# Nanobody variants against a FAS1-like dehydratase domain-containing protein

The target was a FAS1-like dehydratase domain-containing protein from Dehalococcoides.

Target sequence: MLNTKYTLEDLRANPGLKLLPLRLVIERGMVERFCRATGDDVENWQAEAPPSLALTLGFGQMLEAISADNITVLHGSSELESLKPLEIGQEVVVETSLLSLRERPGKMGLSSFLNFEMQVSNNKGELLAKVCQLAIVYSA

Starting nanobody, numbered sequentially along the chain: QLQLVESGGGLVQAGGSMRLSCAASGSISDDIMGWHRQAPGKQRELVAAISGDIGFYEDSVKGRFTISRDNTKNTVYLQMNSLKVEDTAVYYCARIESLGNDADYWGQGTQVTVSS

Predicted complex (target, then binder):
Amino acid sequence: MLNTKYTLEDLRANPGLKLLPLRLVIERGMVERFCRATGDDVENWQAEAPPSLALTLGFGQMLEAISADNITVLHGSSELESLKPLEIGQEVVVETSLLSLRERPGKMGLSSFLNFEMQVSNNKGELLAKVCQLAIVYSA
Amino acid sequence: QLQLVESGGGLVQAGGSMRLSCAASGSISDDIMGWHRQAPGKQRELVAAISGDIGFYEDSVKGRFTISRDNTKNTVYLQMNSLKVEDTAVYYCARIESLGNDADYWGQGTQVTVSS
Repeated sequence: MLNTKYTLEDLRANPGLKLLPLRLVIERGMVERFCRATGDDVENWQAEAPPSLALTLGFGQMLEAISADNITVLHGSSELESLKPLEIGQEVVVETSLLSLRERPGKMGLSSFLNFEMQVSNNKGELLAKVCQLAIVYSA
Repeated sequence: QLQLVESGGGLVQAGGSMRLSCAASGSISDDIMGWHRQAPGKQRELVAAISGDIGFYEDSVKGRFTISRDNTKNTVYLQMNSLKVEDTAVYYCARIESLGNDADYWGQGTQVTVSS
């Protein structure tokens, strides 16, 4: 498996950086765990996942990519545009890009504001969802 | 329409080195580029990828292969050191698809043969 960890210096030097595409299947167990965590009724979701599941699909890859030693990551905000249903059992591709990196001084030293965009597509190339995630990163 | 042309393959003895080149007909600076290989009777596999200037490798080639690119020449390279007989394959350069597919442009391949 290919390793995908980046330092802040790597991110700073690579504007518009794309992470390797993530291929996964929307599995029933995934939806069940999501519903349990969010208080949703899994019986409402037999053939399709809740649209908000899209917020989770690339998040782990993003965190792994920016989790270097002695770095604290905080979640700042999320935005979701749901375009088509997420079908249970279907393979999807998540394509994540670093749209912007801004740095500001703060109480804990320099803080980096990382805006990521995830595009979720099916195996026909149709866009199902767009997600923007803001991560706030600083060295402790 | 992007065209990719590989070169630099050939016959090499085990333990030797070889550098593959992939010339692109247009800019690839914003793309994720990959080197794949296909050994006889096996499926094509991704062995190295580059995003920005950061290389990523399959475990079987880590420490031996290095992917790089020169965006001013629209060229991707694969430096292969400490070659083993099992590295024998046709090597393909590809652009990894940014919108839902594995790769949307492939080169025609270059043969690498490692003799014992």

Nothing here was measured; all structures and effects on binding were predicted.

1. The p.Ile32Val variant's predicted hold on the target was looser than the starting design's. Ile32, in the binder's CDR1, had rested against target Lys18, Leu20 and Pro21, and with valine the complex could not be modelled reliably. Valine is only one carbon smaller, which suggested that isoleucine's full reach mattered on this loop.

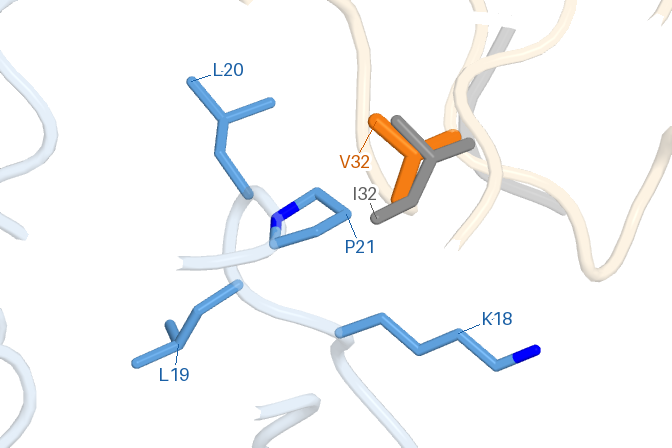
The p.Ile32Val site, with the old side chain gray, the new one orange and target Lys18 to Pro21 blue. Each close-up shows one of several predicted models, with close polar atoms joined by dashes; the text counts only contacts that most of the models share.

2. Introduced together into CDR2, p.Ala49Gln, p.Ser51Asp and p.Phe56Ser were a predicted setback for binding. Ala49 had grazed target Leu2 and Leu20, Ser51 had hydrogen-bonded to the target's Lys18 backbone, and Phe56 had covered target Leu2, Asn3, Thr4, Tyr6 and Leu20. No dependable pose emerged. Lost packing or a carboxylate beside the backbone could have been responsible, but the effects were inseparable.

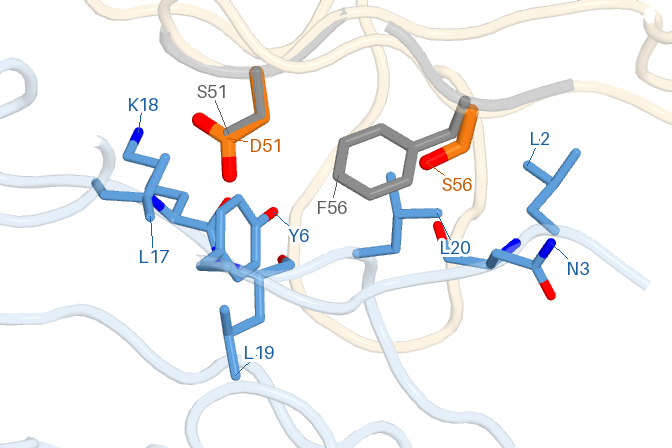
Mutations p.Phe56Ser and p.Ser51Asp, overlaid on the earlier pose near target Leu2, Tyr6 and Lys18.

3. The combination of p.Ile32Asp, p.Gly52Asn and p.Phe56Trp was expected to weaken binding. It put a charge into Ile32's largely nonpolar contact, added a side chain where Gly52 had skimmed target Asn14 and Leu17, and enlarged the ring at binder position 56. The binder's placement became uncertain, and no single mutation could be blamed.

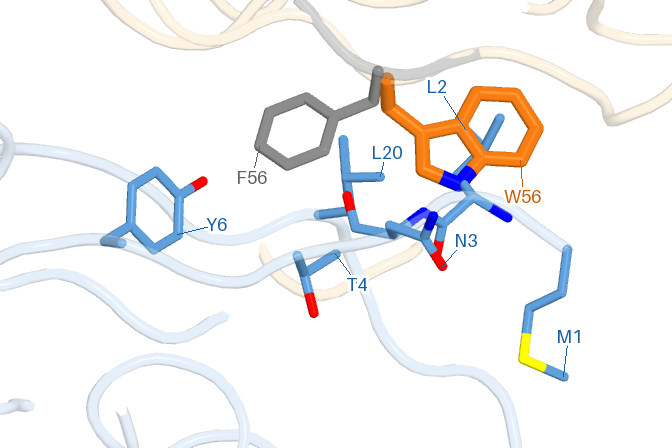
Mutation p.Phe56Trp, overlaid on the earlier pose near target Leu2, Thr4 and Tyr6.

4. With p.Ala49Val, p.Gly52Ser and p.Asp102Tyr, the modelled hold was neither firmer nor looser than the incumbent's. Val49 now packed against target Leu2 and Leu20, Ser52 met target Asn14, and CDR3's Ser98 and Leu99 reached target Glu95 and Gly125, respectively. However, Asp102's salt bridge to target Arg23 disappeared, as did one Asp53 hydrogen bond to target Asn14. Gains and losses perhaps cancelled, and the mutations were not kept.

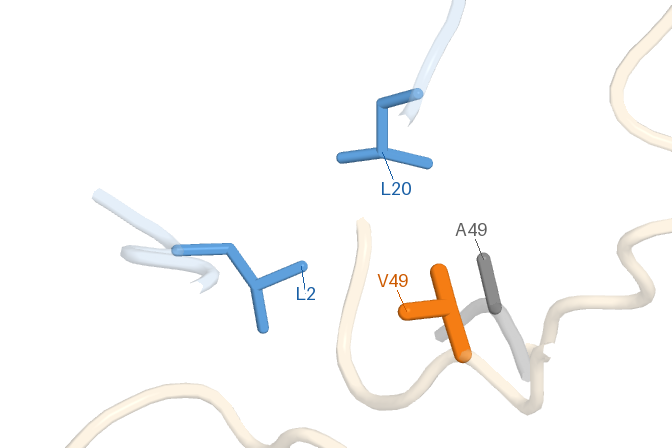
Mutation p.Ala49Val beside target Leu2 and Leu20.

5. In CDR3, p.Leu99Asn was computed to be a neutral change. Neither side chain touched the target consistently, which probably explained the indifference to polarity, although Phe56 did lose contact with target Asn3. The starting design remained the incumbent.

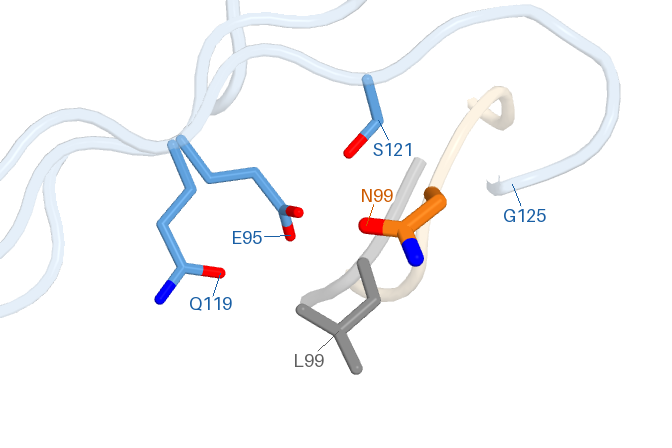
Mutation p.Leu99Asn with target Glu95 and Gly125.

6. Mutation p.Ser51Met was expected to weaken binding. Methionine lacks the hydroxyl that had bonded to the target's Lys18 backbone, and it needs more room. Either difference might have mattered, but there was no trustworthy pose to inspect.

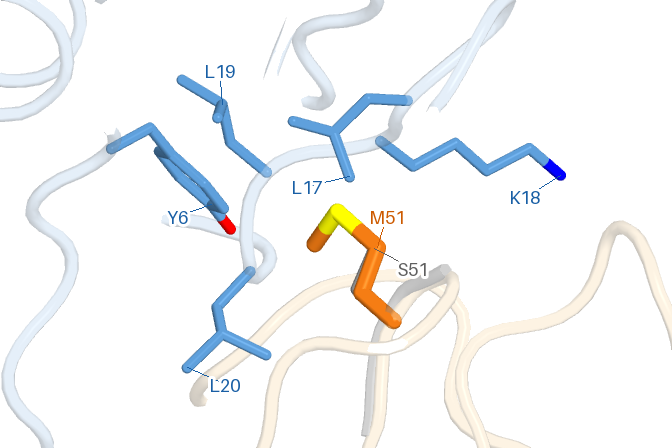
Mutation p.Ser51Met, overlaid on the earlier pose near target Leu17 and Lys18.

7. Judged against the incumbent, the p.Glu58Trp variant's predicted hold was about the same. Both side chains merely brushed target Met1 and Leu2, so the large ring apparently found nothing more to bury. Framework Leu46 lost its contact with target Leu2, and the mutation was dropped.

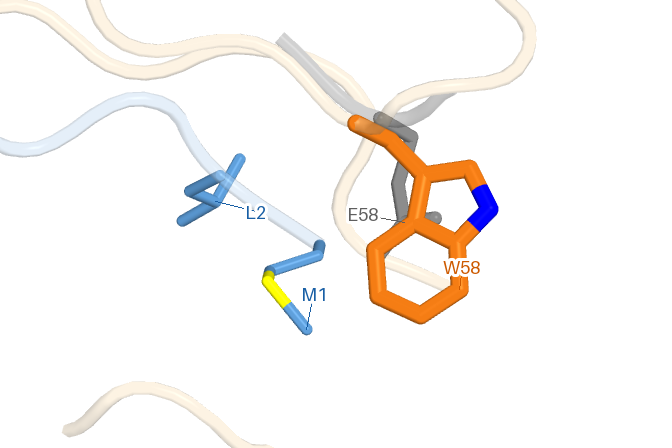
Mutation p.Glu58Trp beside target Met1 and Leu2.

8. Introduced alone, p.Phe56Gln was a large predicted improvement and gave the new incumbent. Glutamine preserved the packing against target Leu2 and Thr4 and added a hydrogen bond to target Tyr6. Elsewhere, Ile96 gained contact with target Leu20, while Asp102 lost its salt bridge. The target's N-terminal loop seemed to suit a side chain long enough to pack but tipped with a polar group.

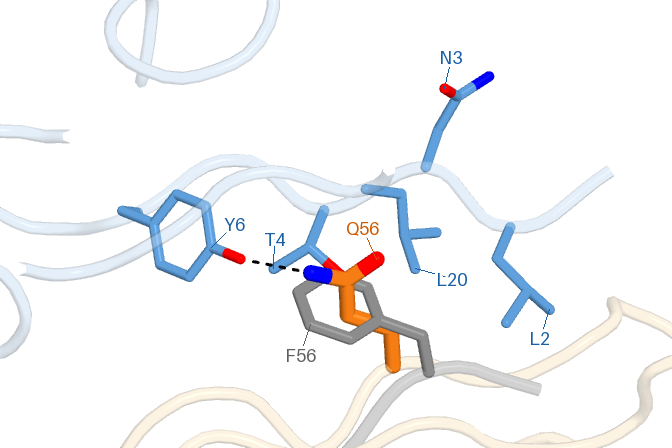
Mutation p.Phe56Gln among target Leu2, Thr4, Tyr6 and Leu20.

9. Mutation p.Ser51Tyr was expected to weaken binding severely. Serine's bond to the target's Lys18 backbone implied close quarters, and with tyrosine no convincing complex was found. Its hydroxyl sits beyond a bulky ring, presumably too far out to substitute.

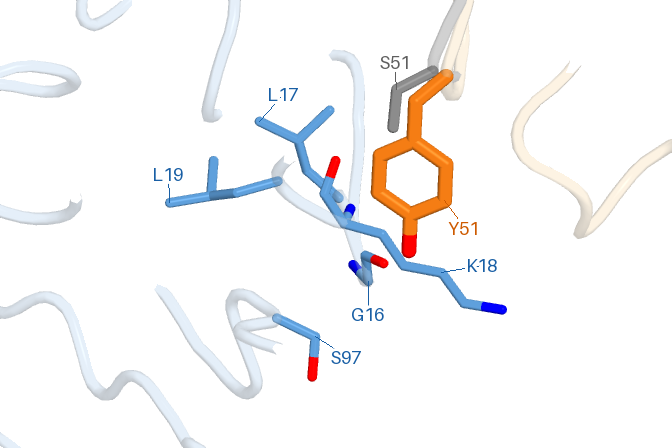
Mutation p.Ser51Tyr, overlaid on the earlier pose near target Gly16 to Leu19.

10. The p.Ile54Val variant's computed hold was firmer than the incumbent's, and it was carried forward with Gln56. This CDR2 residue lay against target Tyr6 and the helical Asp10 both before and after, so the contacts did not explain the gain.

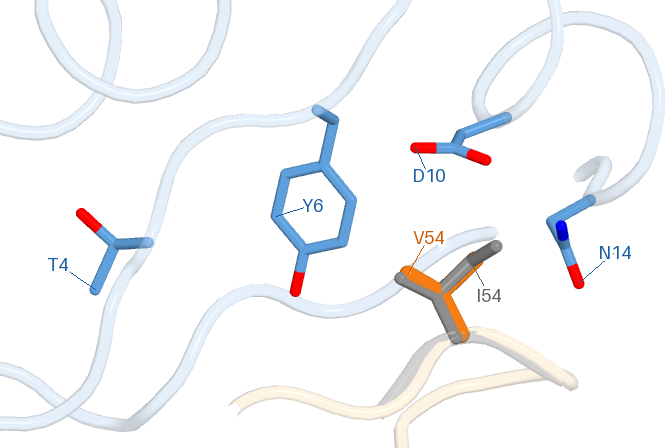
Mutation p.Ile54Val beside target Tyr6 and Asp10.

11. On its own, p.Ile32Asp was a major predicted setback. The incumbent's Ile32 leaned on target Lys18 and Leu20, whereas the variant could not be placed with confidence. Despite the nearby lysine, a short carboxylate was probably a poor replacement for that hydrocarbon surface.

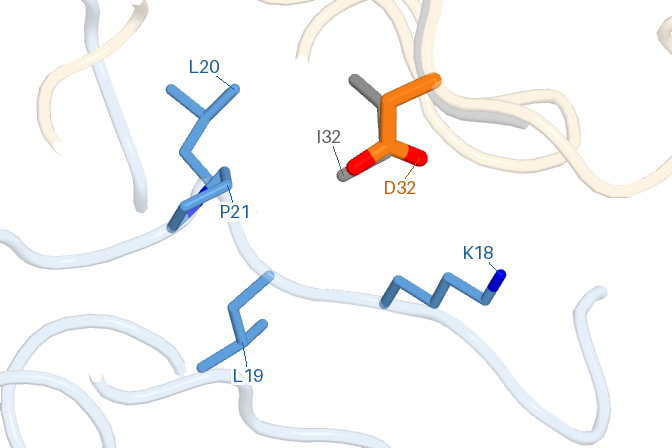
Mutation p.Ile32Asp, overlaid on the earlier pose near target Lys18 to Pro21.

12. Together, p.Asp30Tyr, p.Ser51Asp and p.Ser98Gln were expected to weaken binding greatly. Asp30's backbone and Ser51 had both bonded to target Lys18. Ser98 by now packed against the target's strand residues Val93 and Glu95, with hydrogen bonds to Glu95 and Arg23. No reliable pose remained. Earlier rounds made the loss of Ser51 a suspect, although this one did not isolate it.

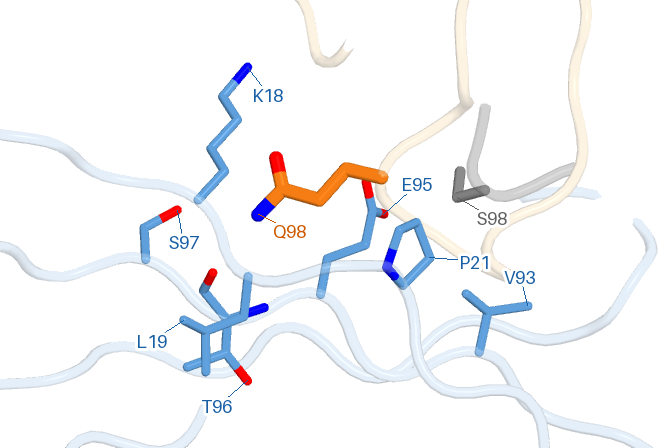
Mutation p.Ser98Gln, overlaid on the earlier pose near target Val93 and Glu95.

13. With p.Val54Tyr, the predicted hold was far looser than the incumbent's. Valine had fitted against target Tyr6 and Asp10; tyrosine left the binding mode unresolved. Since valine had also outperformed isoleucine, limited space was a plausible explanation.

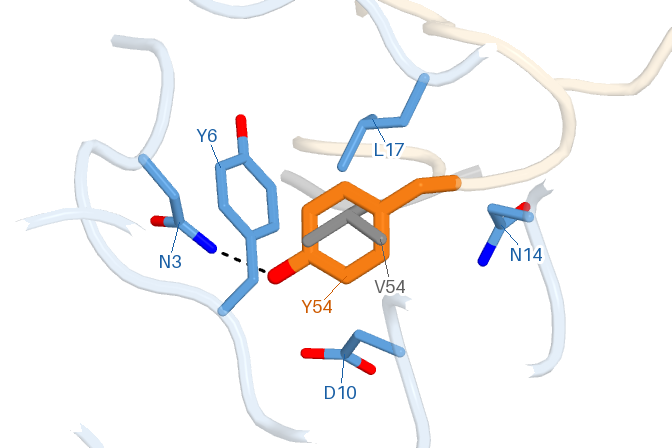
Mutation p.Val54Tyr near target Tyr6, Asp10 and Asn14.

14. Introduced as a set, p.Ser51Gly, p.Asp53Thr and p.Leu99Tyr were a large computed setback. Thr53 retained both hydrogen bonds to target Asn14, and Tyr99 packed against target Leu20, Leu22 and Gln61 while bonding to Pro21 and Glu64. But Gly51 gave up the bond to target Lys18, Ser98 lost its bonds to target Arg23 and Glu95, and Ile96 left target Pro21. The new contacts apparently could not repay those losses.

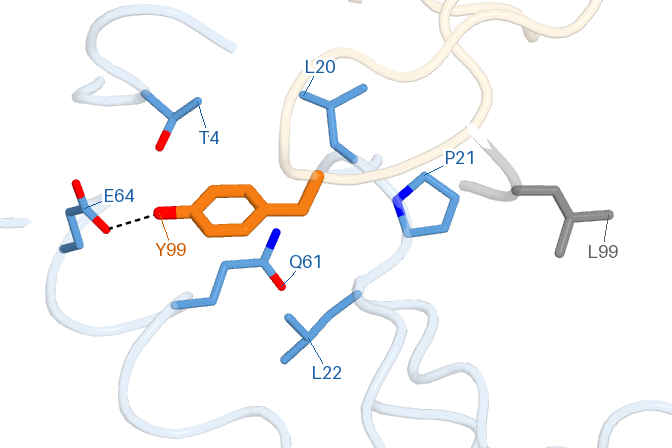
Mutation p.Leu99Tyr near target Leu20, Pro21, Gln61 and Glu64, with the old binder overlaid on the new pose.

15. The CDR3 mutations p.Ser98Gly, p.Leu99Gly and p.Gly100Glu were expected to improve binding, and all three were kept. Gly98 retained the backbone bond to target Arg23 but left Val93 and Glu95, and Gly99 left target Gly125. Where Gly100 had hardly reached the target, Glu100 packed against its Met1 and Leu20, bonded to its Leu2 backbone and paired backbone to backbone with its Pro21. Asp102 regained the salt bridge to target Arg23, although binder Glu97 approached the like-charged target Glu95. The flexible glycines may have let the loop resettle, but the credit belonged to the set.

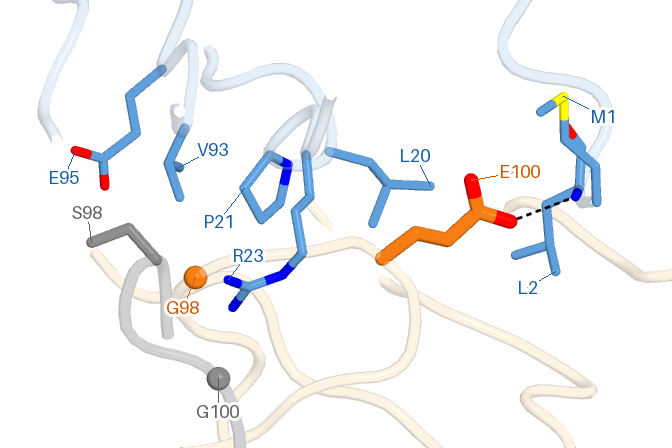
Mutations p.Ser98Gly and p.Gly100Glu with target Met1, Leu2, Pro21, Arg23 and Glu95.

16. The p.Ile32His variant's modelled hold was much looser than the incumbent's. Histidine extended isoleucine's contacts with target Lys18 and Leu20 to Leu19 and Pro21, even bonding to the Leu19 backbone, and Val54 picked up target Asn14 and Leu17. Yet hydrogen bonds from binder Asp30, Asp53 and Gln56 to target Lys18, Asn14 and Thr4, respectively, were lost. Accommodating the ring may have pulled these neighbours out of alignment.

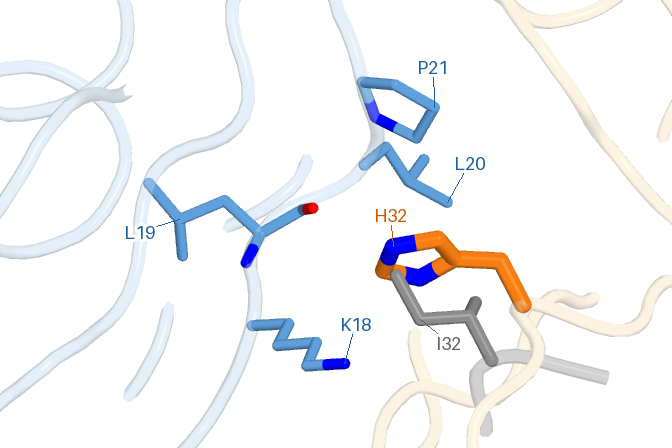
Mutation p.Ile32His against target Lys18 to Pro21.

The best design overall was the incumbent from round 15, carrying p.Ile54Val, p.Phe56Gln, p.Ser98Gly, p.Leu99Gly and p.Gly100Glu. Its interface was confidently modelled, and it was predicted to bind far better than the starting nanobody.

Final sequence: QLQLVESGGGLVQAGGSMRLSCAASGSISDDIMGWHRQAPGKQRELVAAISGDVGQYEDSVKGRFTISRDNTKNTVYLQMNSLKVEDTAVYYCARIEGGENDADYWGQGTQVTVSS

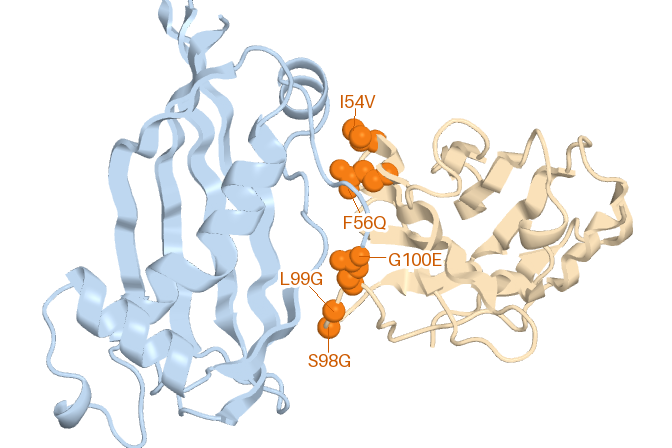
The final complex, with the target pale blue, the binder pale orange and side chains differing from the start as orange spheres.

The predictions favored a binder that gripped the target's N-terminal loops through close packing and hydrogen bonds, many involving backbone. Around target Lys18 and Leu20, that meant hydrophobic Ile32 and the small hydroxyl of Ser51, supported by Asp30's backbone and by Asp53 bonding to target Asn14. At target Tyr6, they preferred compact Val54 and the amide of Gln56. In CDR3, they favored Gly98, Gly99 and Glu100 as a unit, with Asp102 paired to target Arg23. They disfavored shrinking binder position 32 or making it polar, replacing Ser51, and placing a large ring at 54. Extra contacts were no guarantee of better predicted binding when established hydrogen bonds were lost along the way.